Shaping a nanobody against a minor capsid protein

A phenylalanine on a strand, with two more nearby and charged side chains around them, marks the site studied here on a minor capsid protein from Lactobacillales. The binder is a nanobody, numbered sequentially along its chain rather than by an antibody scheme. Every structure and binding outcome here is computed, not measured.

Target sequence: MLKVDPKMLVDTIKYSEYQGTDDVYQEAKYAEPIIIDYVRIDRNQVFSRDATQTKVIAEAVIFCFASATDPLPEFKEQSLIIFDGKEYILQRVITNKEPFQNVIFNYELEVL

Starting nanobody: EVQLVESGGGLVQAGGSLRLSCVASGITISRHFMAWYRQPPGNERDWVATIPYTFTFYADSVKGRFTVSRDNAKNTLYLQMNSLEPEDTATYYCWDMRSGIWGQGTLVTVSS

Co-folded model of the target and the binder:
Amino acid sequence: MLKVDPKMLVDTIKYSEYQGTDDVYQEAKYAEPIIIDYVRIDRNQVFSRDATQTKVIAEAVIFCFASATDPLPEFKEQSLIIFDGKEYILQRVITNKEPFQNVIFNYELEVL
Amino acid sequence: EVQLVESGGGLVQAGGSLRLSCVASGITISRHFMAWYRQPPGNERDWVATIPYTFTFYADSVKGRFTVSRDNAKNTLYLQMNSLEPEDTATYYCWDMRSGIWGQGTLVTVSS
């Protein structure tokens, strides 16, 4: 099966799960932060492509692996991801699975 | 239509080298989690290496001998195989984790 070298999972993030938006003030509500260890942060920006312009669609991508990342929650879009002393909004969760089993291999978290 | 096409396989003597290519069409693989697998004659398909767009993992049996790289301009994934051994004889496949698509494979035969 696919293997991950834990020495490459050197980063820690905080995760505050999105719990809905206040209808009156349009304010997002978040769960208490949890610390998630053994992730890898790729700080290269992700760009959209368009005939006339480029737009940043993620400031970073966080890689979380089922075999190593602790804890591994079911990530929700619009949640807060905190690292480098800054809060980011989780834009997209990409789920990758093992090729011969219906089990999660990793998540890629695109944040802005 | 999405296709992955492997090439570069052939007959090589033990201690020799080969470079495999996997050309993608219908998708842009620069940001995909990709992998190389191999299927020895009469055996199941085994994991060789995984190529995320920022870092790489290798099976223990190939560490130090195989190197994976990516050429985004050519939408191509490479597997450089050095110090080949007869037990490396297999059909080699590239695989795109996001789409679940396999190439058709390229045969590598290592003679003693």
């Amino acid at each position: 099966m696919l293997k991950v070298d834990p020495k490459m999972l050197v980063d820690t993030i905080k995760y505050s799960e999105y719990q809905g938006t206040d209808d009156v003030y349009q304010e997002a509500k978040y769960a208490e932060p949890i610390i998630i260890d053994y992730v890898r942060i790729d700080r290269n920006q992700v760009f959209s492509r368009d005939a006339t312009q480029t737009k940043v669609i993620a400031e970073a991508v966080i890689f979380c692996f089922a075999s190593a990342t602790d804890p591994l929650p079911e990530f929700k879009e619009q949640s807060l991801i905190i690292f480098d002393g800054k809060e980011y909004i989780l834009q997209r969760v990409i789920t990758n699975k093992e090729p011969f089993q219906n089990v999660i291999f990793n998540y890629e978290l695109e944040v802005l | 239509e999405v296709q992955l096409v492997e090439s570069g396989g052939g007959l090589v003597q033990a201690g020799g080298s080969l470079r495999l290519s996997c050309v993608a069409s219908g998708i842009t693989i620069s940001r995909h989690f990709m992998a190389w697998y191999r299927q020895p004659p009469g055996n199941e398909r085994d994991w060789v290496a995984t190529i995320p767009y920022t870092f790489t993992f290798y099976a223990d049996s190939v560490k130090g001998r195989f190197t994976v790289s990516r050429d985004n301009a050519k939408n191509t994934l490479y597997l450089q195989m050095n110090s080949l051994e007869p037990e490396d004889t297999a059909t080699y496949y590239c695989w795109d984790m996001r789409s679940g698509i396999w190439g058709q494979g390229t045969l590598v035969t290592v003679s003693s």

That phenylalanine is the target's Phe63, and its companions are Phe65 and Phe105. The binder's CDR loops cover this aromatic patch, while its framework meets target Leu2, Lys3, Pro99 and Phe100. Each variant is compared with the baseline, the best design so far.

1. Problem: After Phe55Gln in CDR2, is the binder predicted to bind more or less avidly? Solution: Less avidly, so the baseline stands. Phe55 rests against target Met8, Arg40, Phe63 and Phe65. The glutamine variant cannot be placed reliably, leaving its contacts unknown, but a polar amide is plausibly a poor substitute for a ring on this largely nonpolar surface.

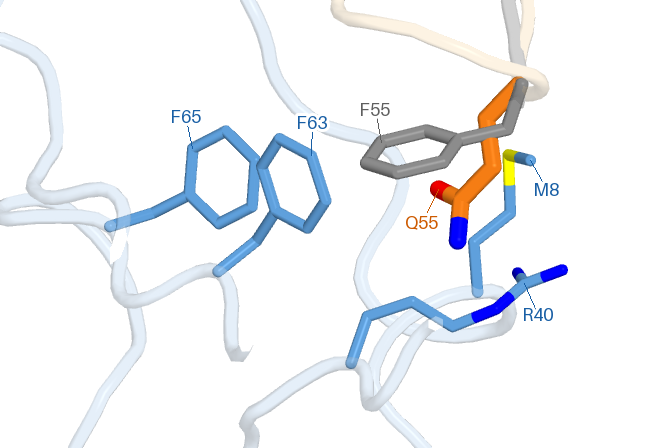
Phe55Gln is laid onto the baseline pose, with the old side chain gray, the new one orange, and target Met8, Arg40, Phe63 and Phe65 blue. The close-ups each come from a single predicted structure, whose polar contacts are dashed; the discussion ignores those that don't recur across predictions.

2. Problem: In your opinion, does Tyr53His in CDR2 push the computed affinity up or down? Solution: Neither direction, it seems, and tyrosine stays. Both rings touch target Asp42, Val61 and Phe63. Histidine adds a hydrogen bond to Asp42, but binder Phe33 and Tyr37 lose some packing, which may offset it.

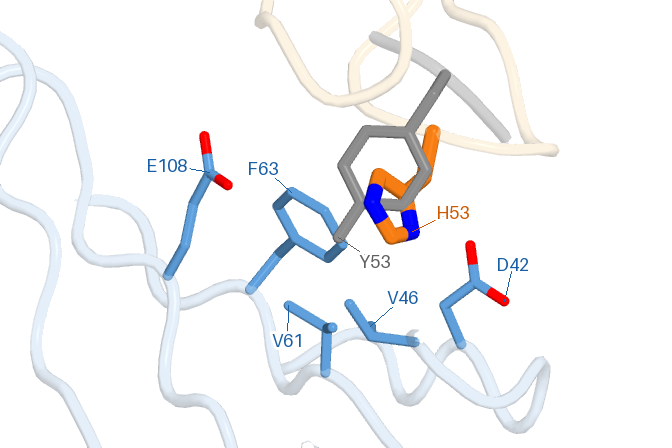
Tyr53His is shown with target Asp42, Val61 and Phe63.

3. Problem: Is predicted binding gained or reduced with Ser30Trp in CDR1? Solution: Gained, and the edit joins the baseline. Serine has no lasting contact, whereas tryptophan reaches target Arg49. Its broad ring suits an arginine side chain and probably extends the interface usefully. Binder Phe33 also picks up target Asn96 and Glu108.

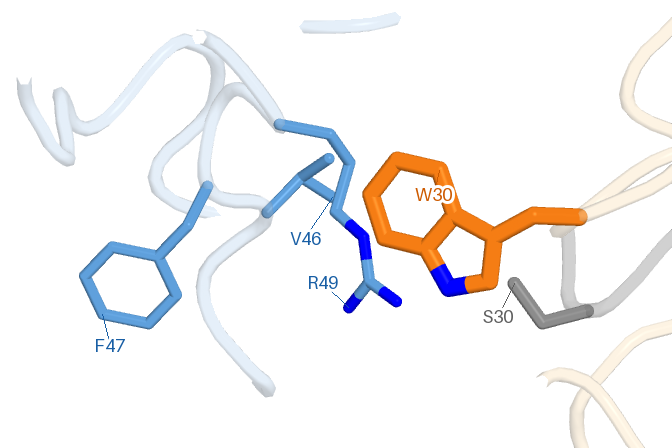
Ser30Trp is shown with target Val46, Phe47 and Arg49.

4. Problem: Is the binder expected to bind better with Thr54Asp in CDR2? Solution: No, worse, so threonine remains. Threonine only grazes target Asp42, while aspartate forms a salt bridge with target Arg40. However, binder Trp30 and Phe33 lose the contacts they have just gained. These losses, or a negative charge near Asp42, may outweigh the bridge.

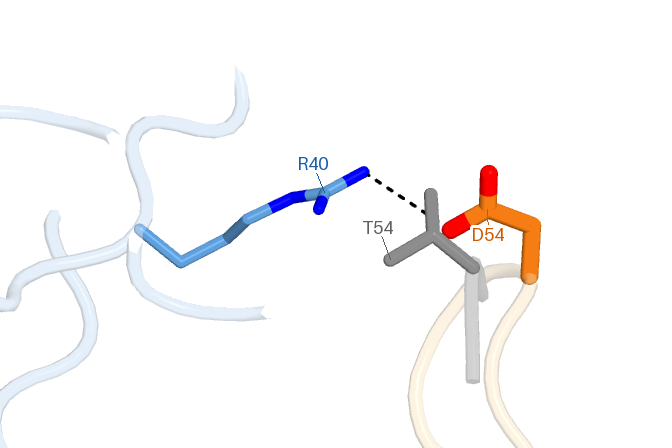
Thr54Asp is shown with target Arg40, the earlier binder laid onto the new pose.

5. Problem: After Phe33Ser in CDR1, does the modelled binder hold on more or less avidly? Solution: More avidly, it seems, and this becomes the baseline. Phenylalanine lies against target Phe63, Phe65, Asn96, Phe105, Asn106 and Glu108. Serine trades that packing for hydrogen bonds to Asn96 and Glu108, while binder Pro52 gains contact with target Phe63. A small hydroxyl side chain apparently suits the polar edge of the patch.

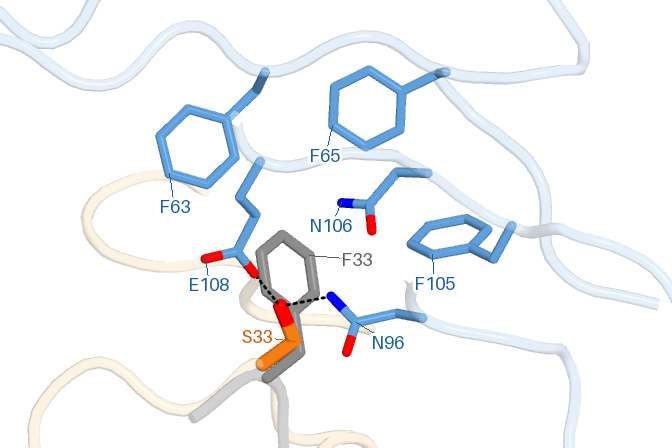
Phe33Ser is shown with target Phe63, Phe65, Asn96 and Glu108.

6. Problem: Would you say Met97Ser in CDR3 moves predicted affinity up or down? Solution: Down, so methionine is kept. It lies along target Asn96 and Phe105. Serine hydrogen bonds to Asn96 but gives up Phe105, and binder Ser33 loses both its hydrogen bonds. The long nonpolar chain seems worth more here than a new polar contact.

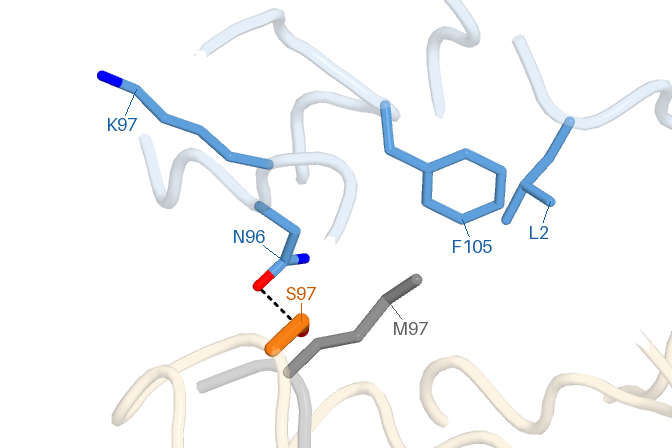
Met97Ser is shown with target Leu2, Asn96 and Phe105.

7. Problem: Is computed binding gained or reduced with Pro52Tyr in CDR2? Solution: Gained, and tyrosine is carried forward. Proline touches target Phe63 and Phe65, and tyrosine adds Phe105, probably benefiting from ring against ring packing. Next door, binder Tyr53 gains contact with target Asn44 and a hydrogen bond to the Gln45 backbone. In exchange, binder Phe55 and Phe57 leave target Phe65, and binder Ser33 loses its bond to target Asn96.

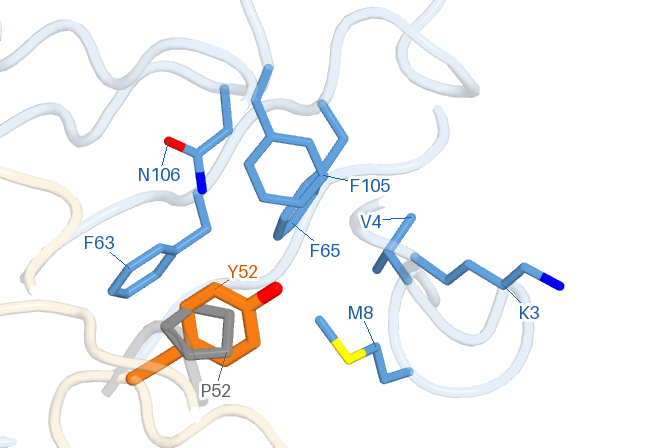
Pro52Tyr is shown with target Phe63, Phe65 and Phe105.

8. Problem: Does the binder bind better with Trp95Phe in CDR3? Solution: No, it is predicted to bind far worse, and the baseline holds. Tryptophan spans target Leu2 and Pro99, but phenylalanine reaches only Pro99. Binder Tyr53 and Thr54 also lose hydrogen bonds, suggesting that the larger ring helps seat the whole nanobody.

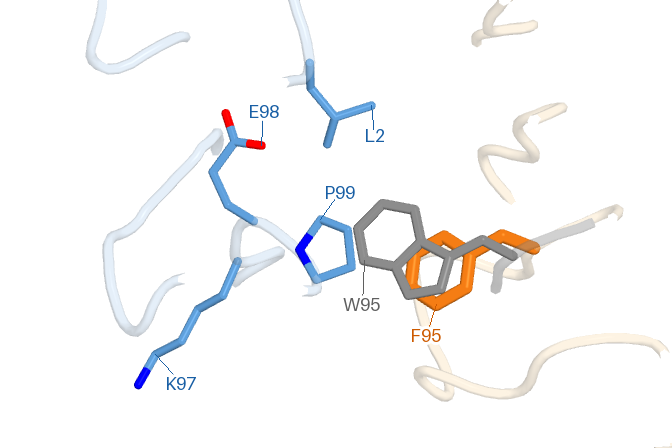
Trp95Phe is shown with target Leu2, Glu98 and Pro99.

9. Problem: After Ser33Phe restores the original CDR1 residue, is modelled binding more or less avid? Solution: Far less avid, so serine stays. The ring touches target Phe63 and Phe65 but sacrifices the hydrogen bond to Glu108, and binder Trp30 loses target Arg49. With binder Tyr52 now on the patch, another ring may crowd it.

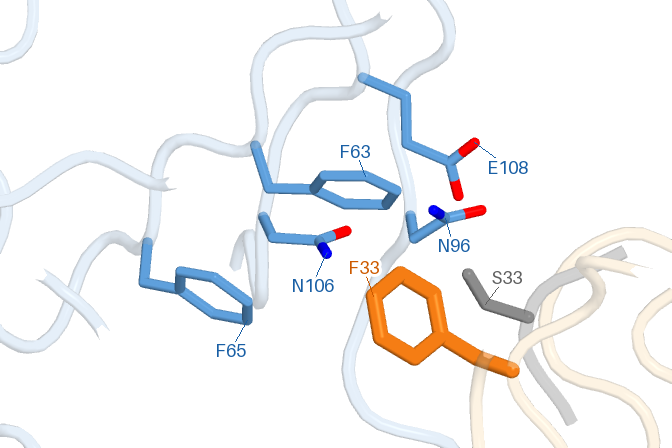
Ser33Phe is shown with target Phe63, Phe65 and Glu108.

10. Problem: Which way do you think Phe57Met in CDR2 pushes predicted affinity? Solution: Up, giving a new baseline. Phenylalanine touches target Lys3, Val4, Asp5 and Met8, while methionine keeps only the nonpolar Val4 and Met8. The contacts alone do not explain the gain, though a flexible chain may fit that pair more comfortably.

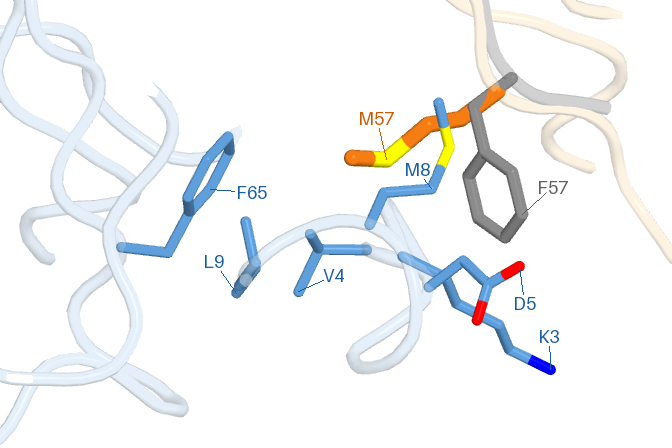
Phe57Met is shown with target Lys3, Val4, Asp5 and Met8.

11. Problem: Is expected binding gained or reduced with Met57Ile? Solution: Reduced, so methionine remains in CDR2. Isoleucine retains target Met8 but loses Val4, and binder Tyr53 and Thr54 lose contacts with target Asp42. Both side chains are hydrophobic, so the shorter, branched shape is the likely difficulty.

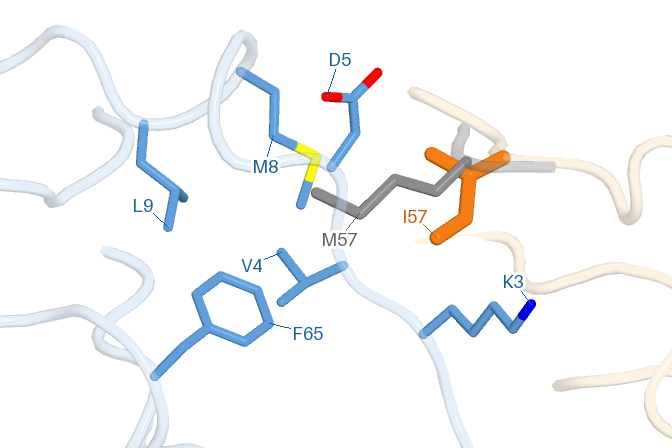
Met57Ile is shown with target Val4, Met8 and Leu9.

12. Problem: Is the binder predicted to bind better with Phe55Tyr in CDR2? Solution: No, about the same, and the baseline is unchanged. Tyrosine preserves the ring's contacts with target Arg40 and Phe63 and adds Met8. Elsewhere, binder Arg31 gains a salt bridge to target Glu108 while the framework loses some packing. The hydroxyl appears tolerated, with no net benefit.

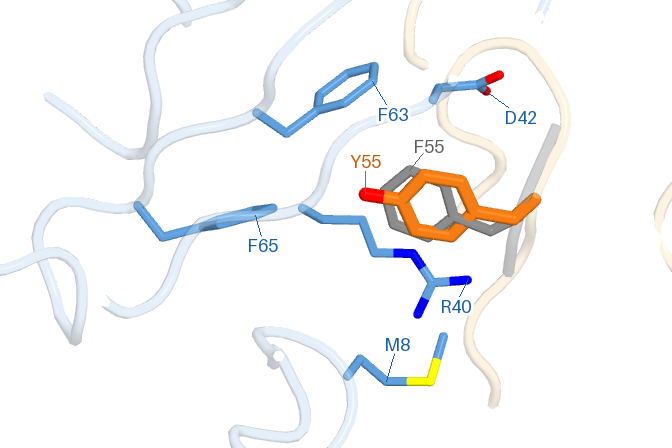
Phe55Tyr is shown with target Met8, Arg40 and Phe63.

13. Problem: After Trp95Tyr in CDR3, does the binder bind more or less avidly? Solution: Less avidly, by prediction, so tryptophan is retained. Like phenylalanine, tyrosine keeps target Pro99 but misses Leu2, and binder Thr54 loses hydrogen bonds to target Asp42 and Asn44. A single ring seems unable to bridge the two target loops.

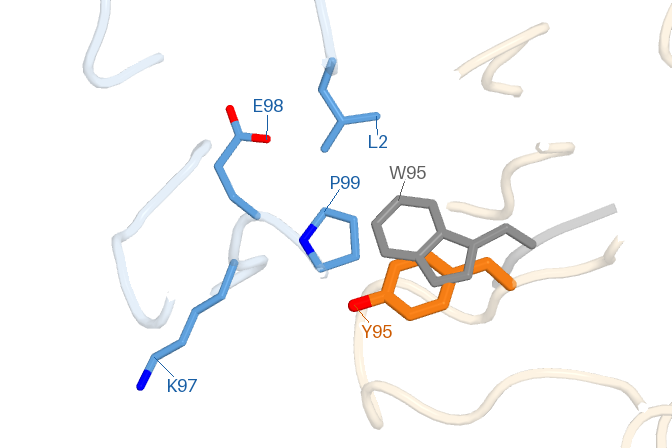
Trp95Tyr is shown with target Leu2, Glu98 and Pro99.

14. Problem: In your view, does Tyr52Ile in CDR2 send computed affinity up or down? Solution: Down, and tyrosine stays. Isoleucine touches the same three target phenylalanines, so its partners do not explain the drop. It may fit them less well than a flat ring, and binder Trp30, Trp47 and Thr54 also lose contacts.

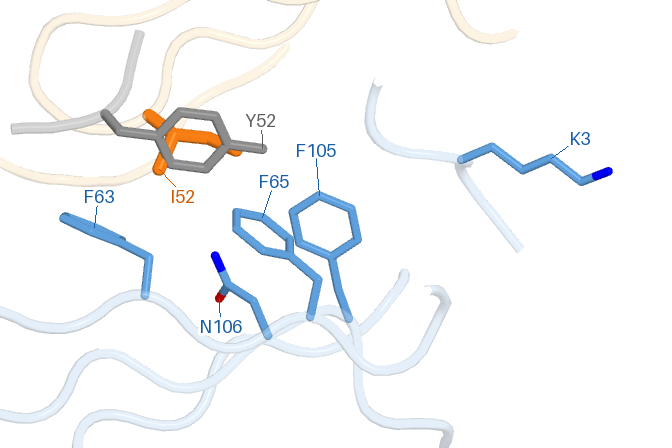
Tyr52Ile is shown with target Phe63, Phe65 and Phe105.

15. Problem: Is modelled binding gained or reduced with Phe55Thr in CDR2? Solution: Reduced, leaving the baseline in place. Threonine still touches target Arg40 and even hydrogen bonds to it, but loses Phe63. The polar bond apparently cannot replace aromatic packing.

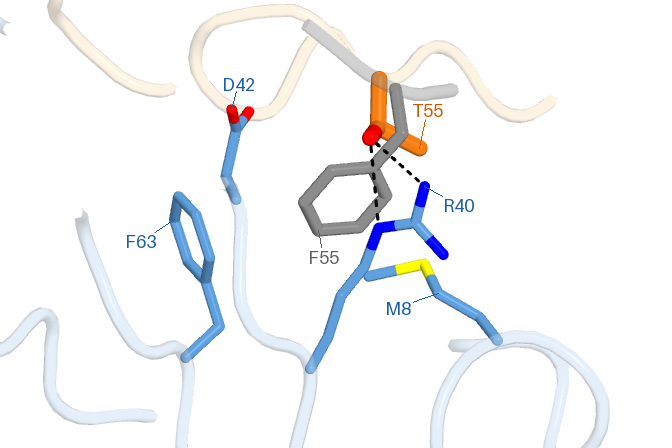
Phe55Thr is shown with target Arg40, Asp42 and Phe63.

16. Problem: Is the binder expected to bind better with Phe55Arg in CDR2? Solution: No, far worse, so phenylalanine is kept. No dependable arrangement of the complex emerges, so the new contacts are unknown. The edit removes the ring lying against target Arg40 and Phe63, and its positive charge could repel Arg40.

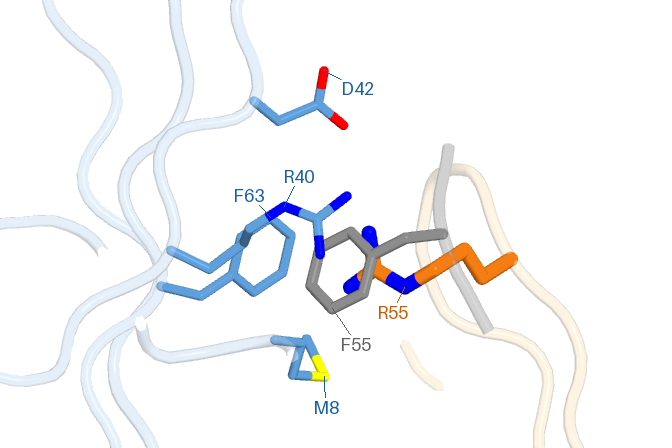
Phe55Arg is shown with target Met8, Arg40 and Phe63.

The best design is Ser30Trp+Phe33Ser+Pro52Tyr+Phe57Met. It is predicted to bind far better than the starting nanobody, and its interface is modelled with confidence.

Final nanobody: EVQLVESGGGLVQAGGSLRLSCVASGITIWRHSMAWYRQPPGNERDWVATIYYTFTMYADSVKGRFTVSRDNAKNTLYLQMNSLEPEDTATYYCWDMRSGIWGQGTLVTVSS

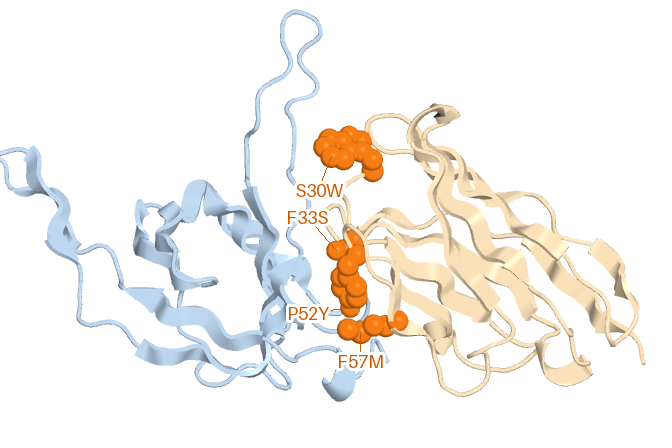
The final complex is shown with the target pale blue, the binder pale orange, and side chains that differ from the start as orange spheres.

At the center of the site, the predictions favor aromatic rings: binder Tyr52 across the three target phenylalanines, phenylalanine or tyrosine at 55 against target Arg40 and Phe63, and tyrosine or histidine at 53. Beside them, they favor small, uncharged hydrogen bonding partners, with binder Ser33 facing target Glu108 and binder Thr54 facing target Asp42 and Asn44.

Farther out, they favor reach. Binder Trp30 extends to target Val46 and Arg49, and binder Trp95 spans target Leu2 and Pro99. Flexible methionines suit binder position 57, against target Val4 and Met8, and position 97, against target Leu2, Asn96 and Phe105.

On the binder, the predictions argue against nonaromatic polar or positive side chains at 55, aspartate at 54, isoleucine at 52 or 57, a smaller ring at 95, serine at 97, and phenylalanine at 33, especially alongside Tyr52.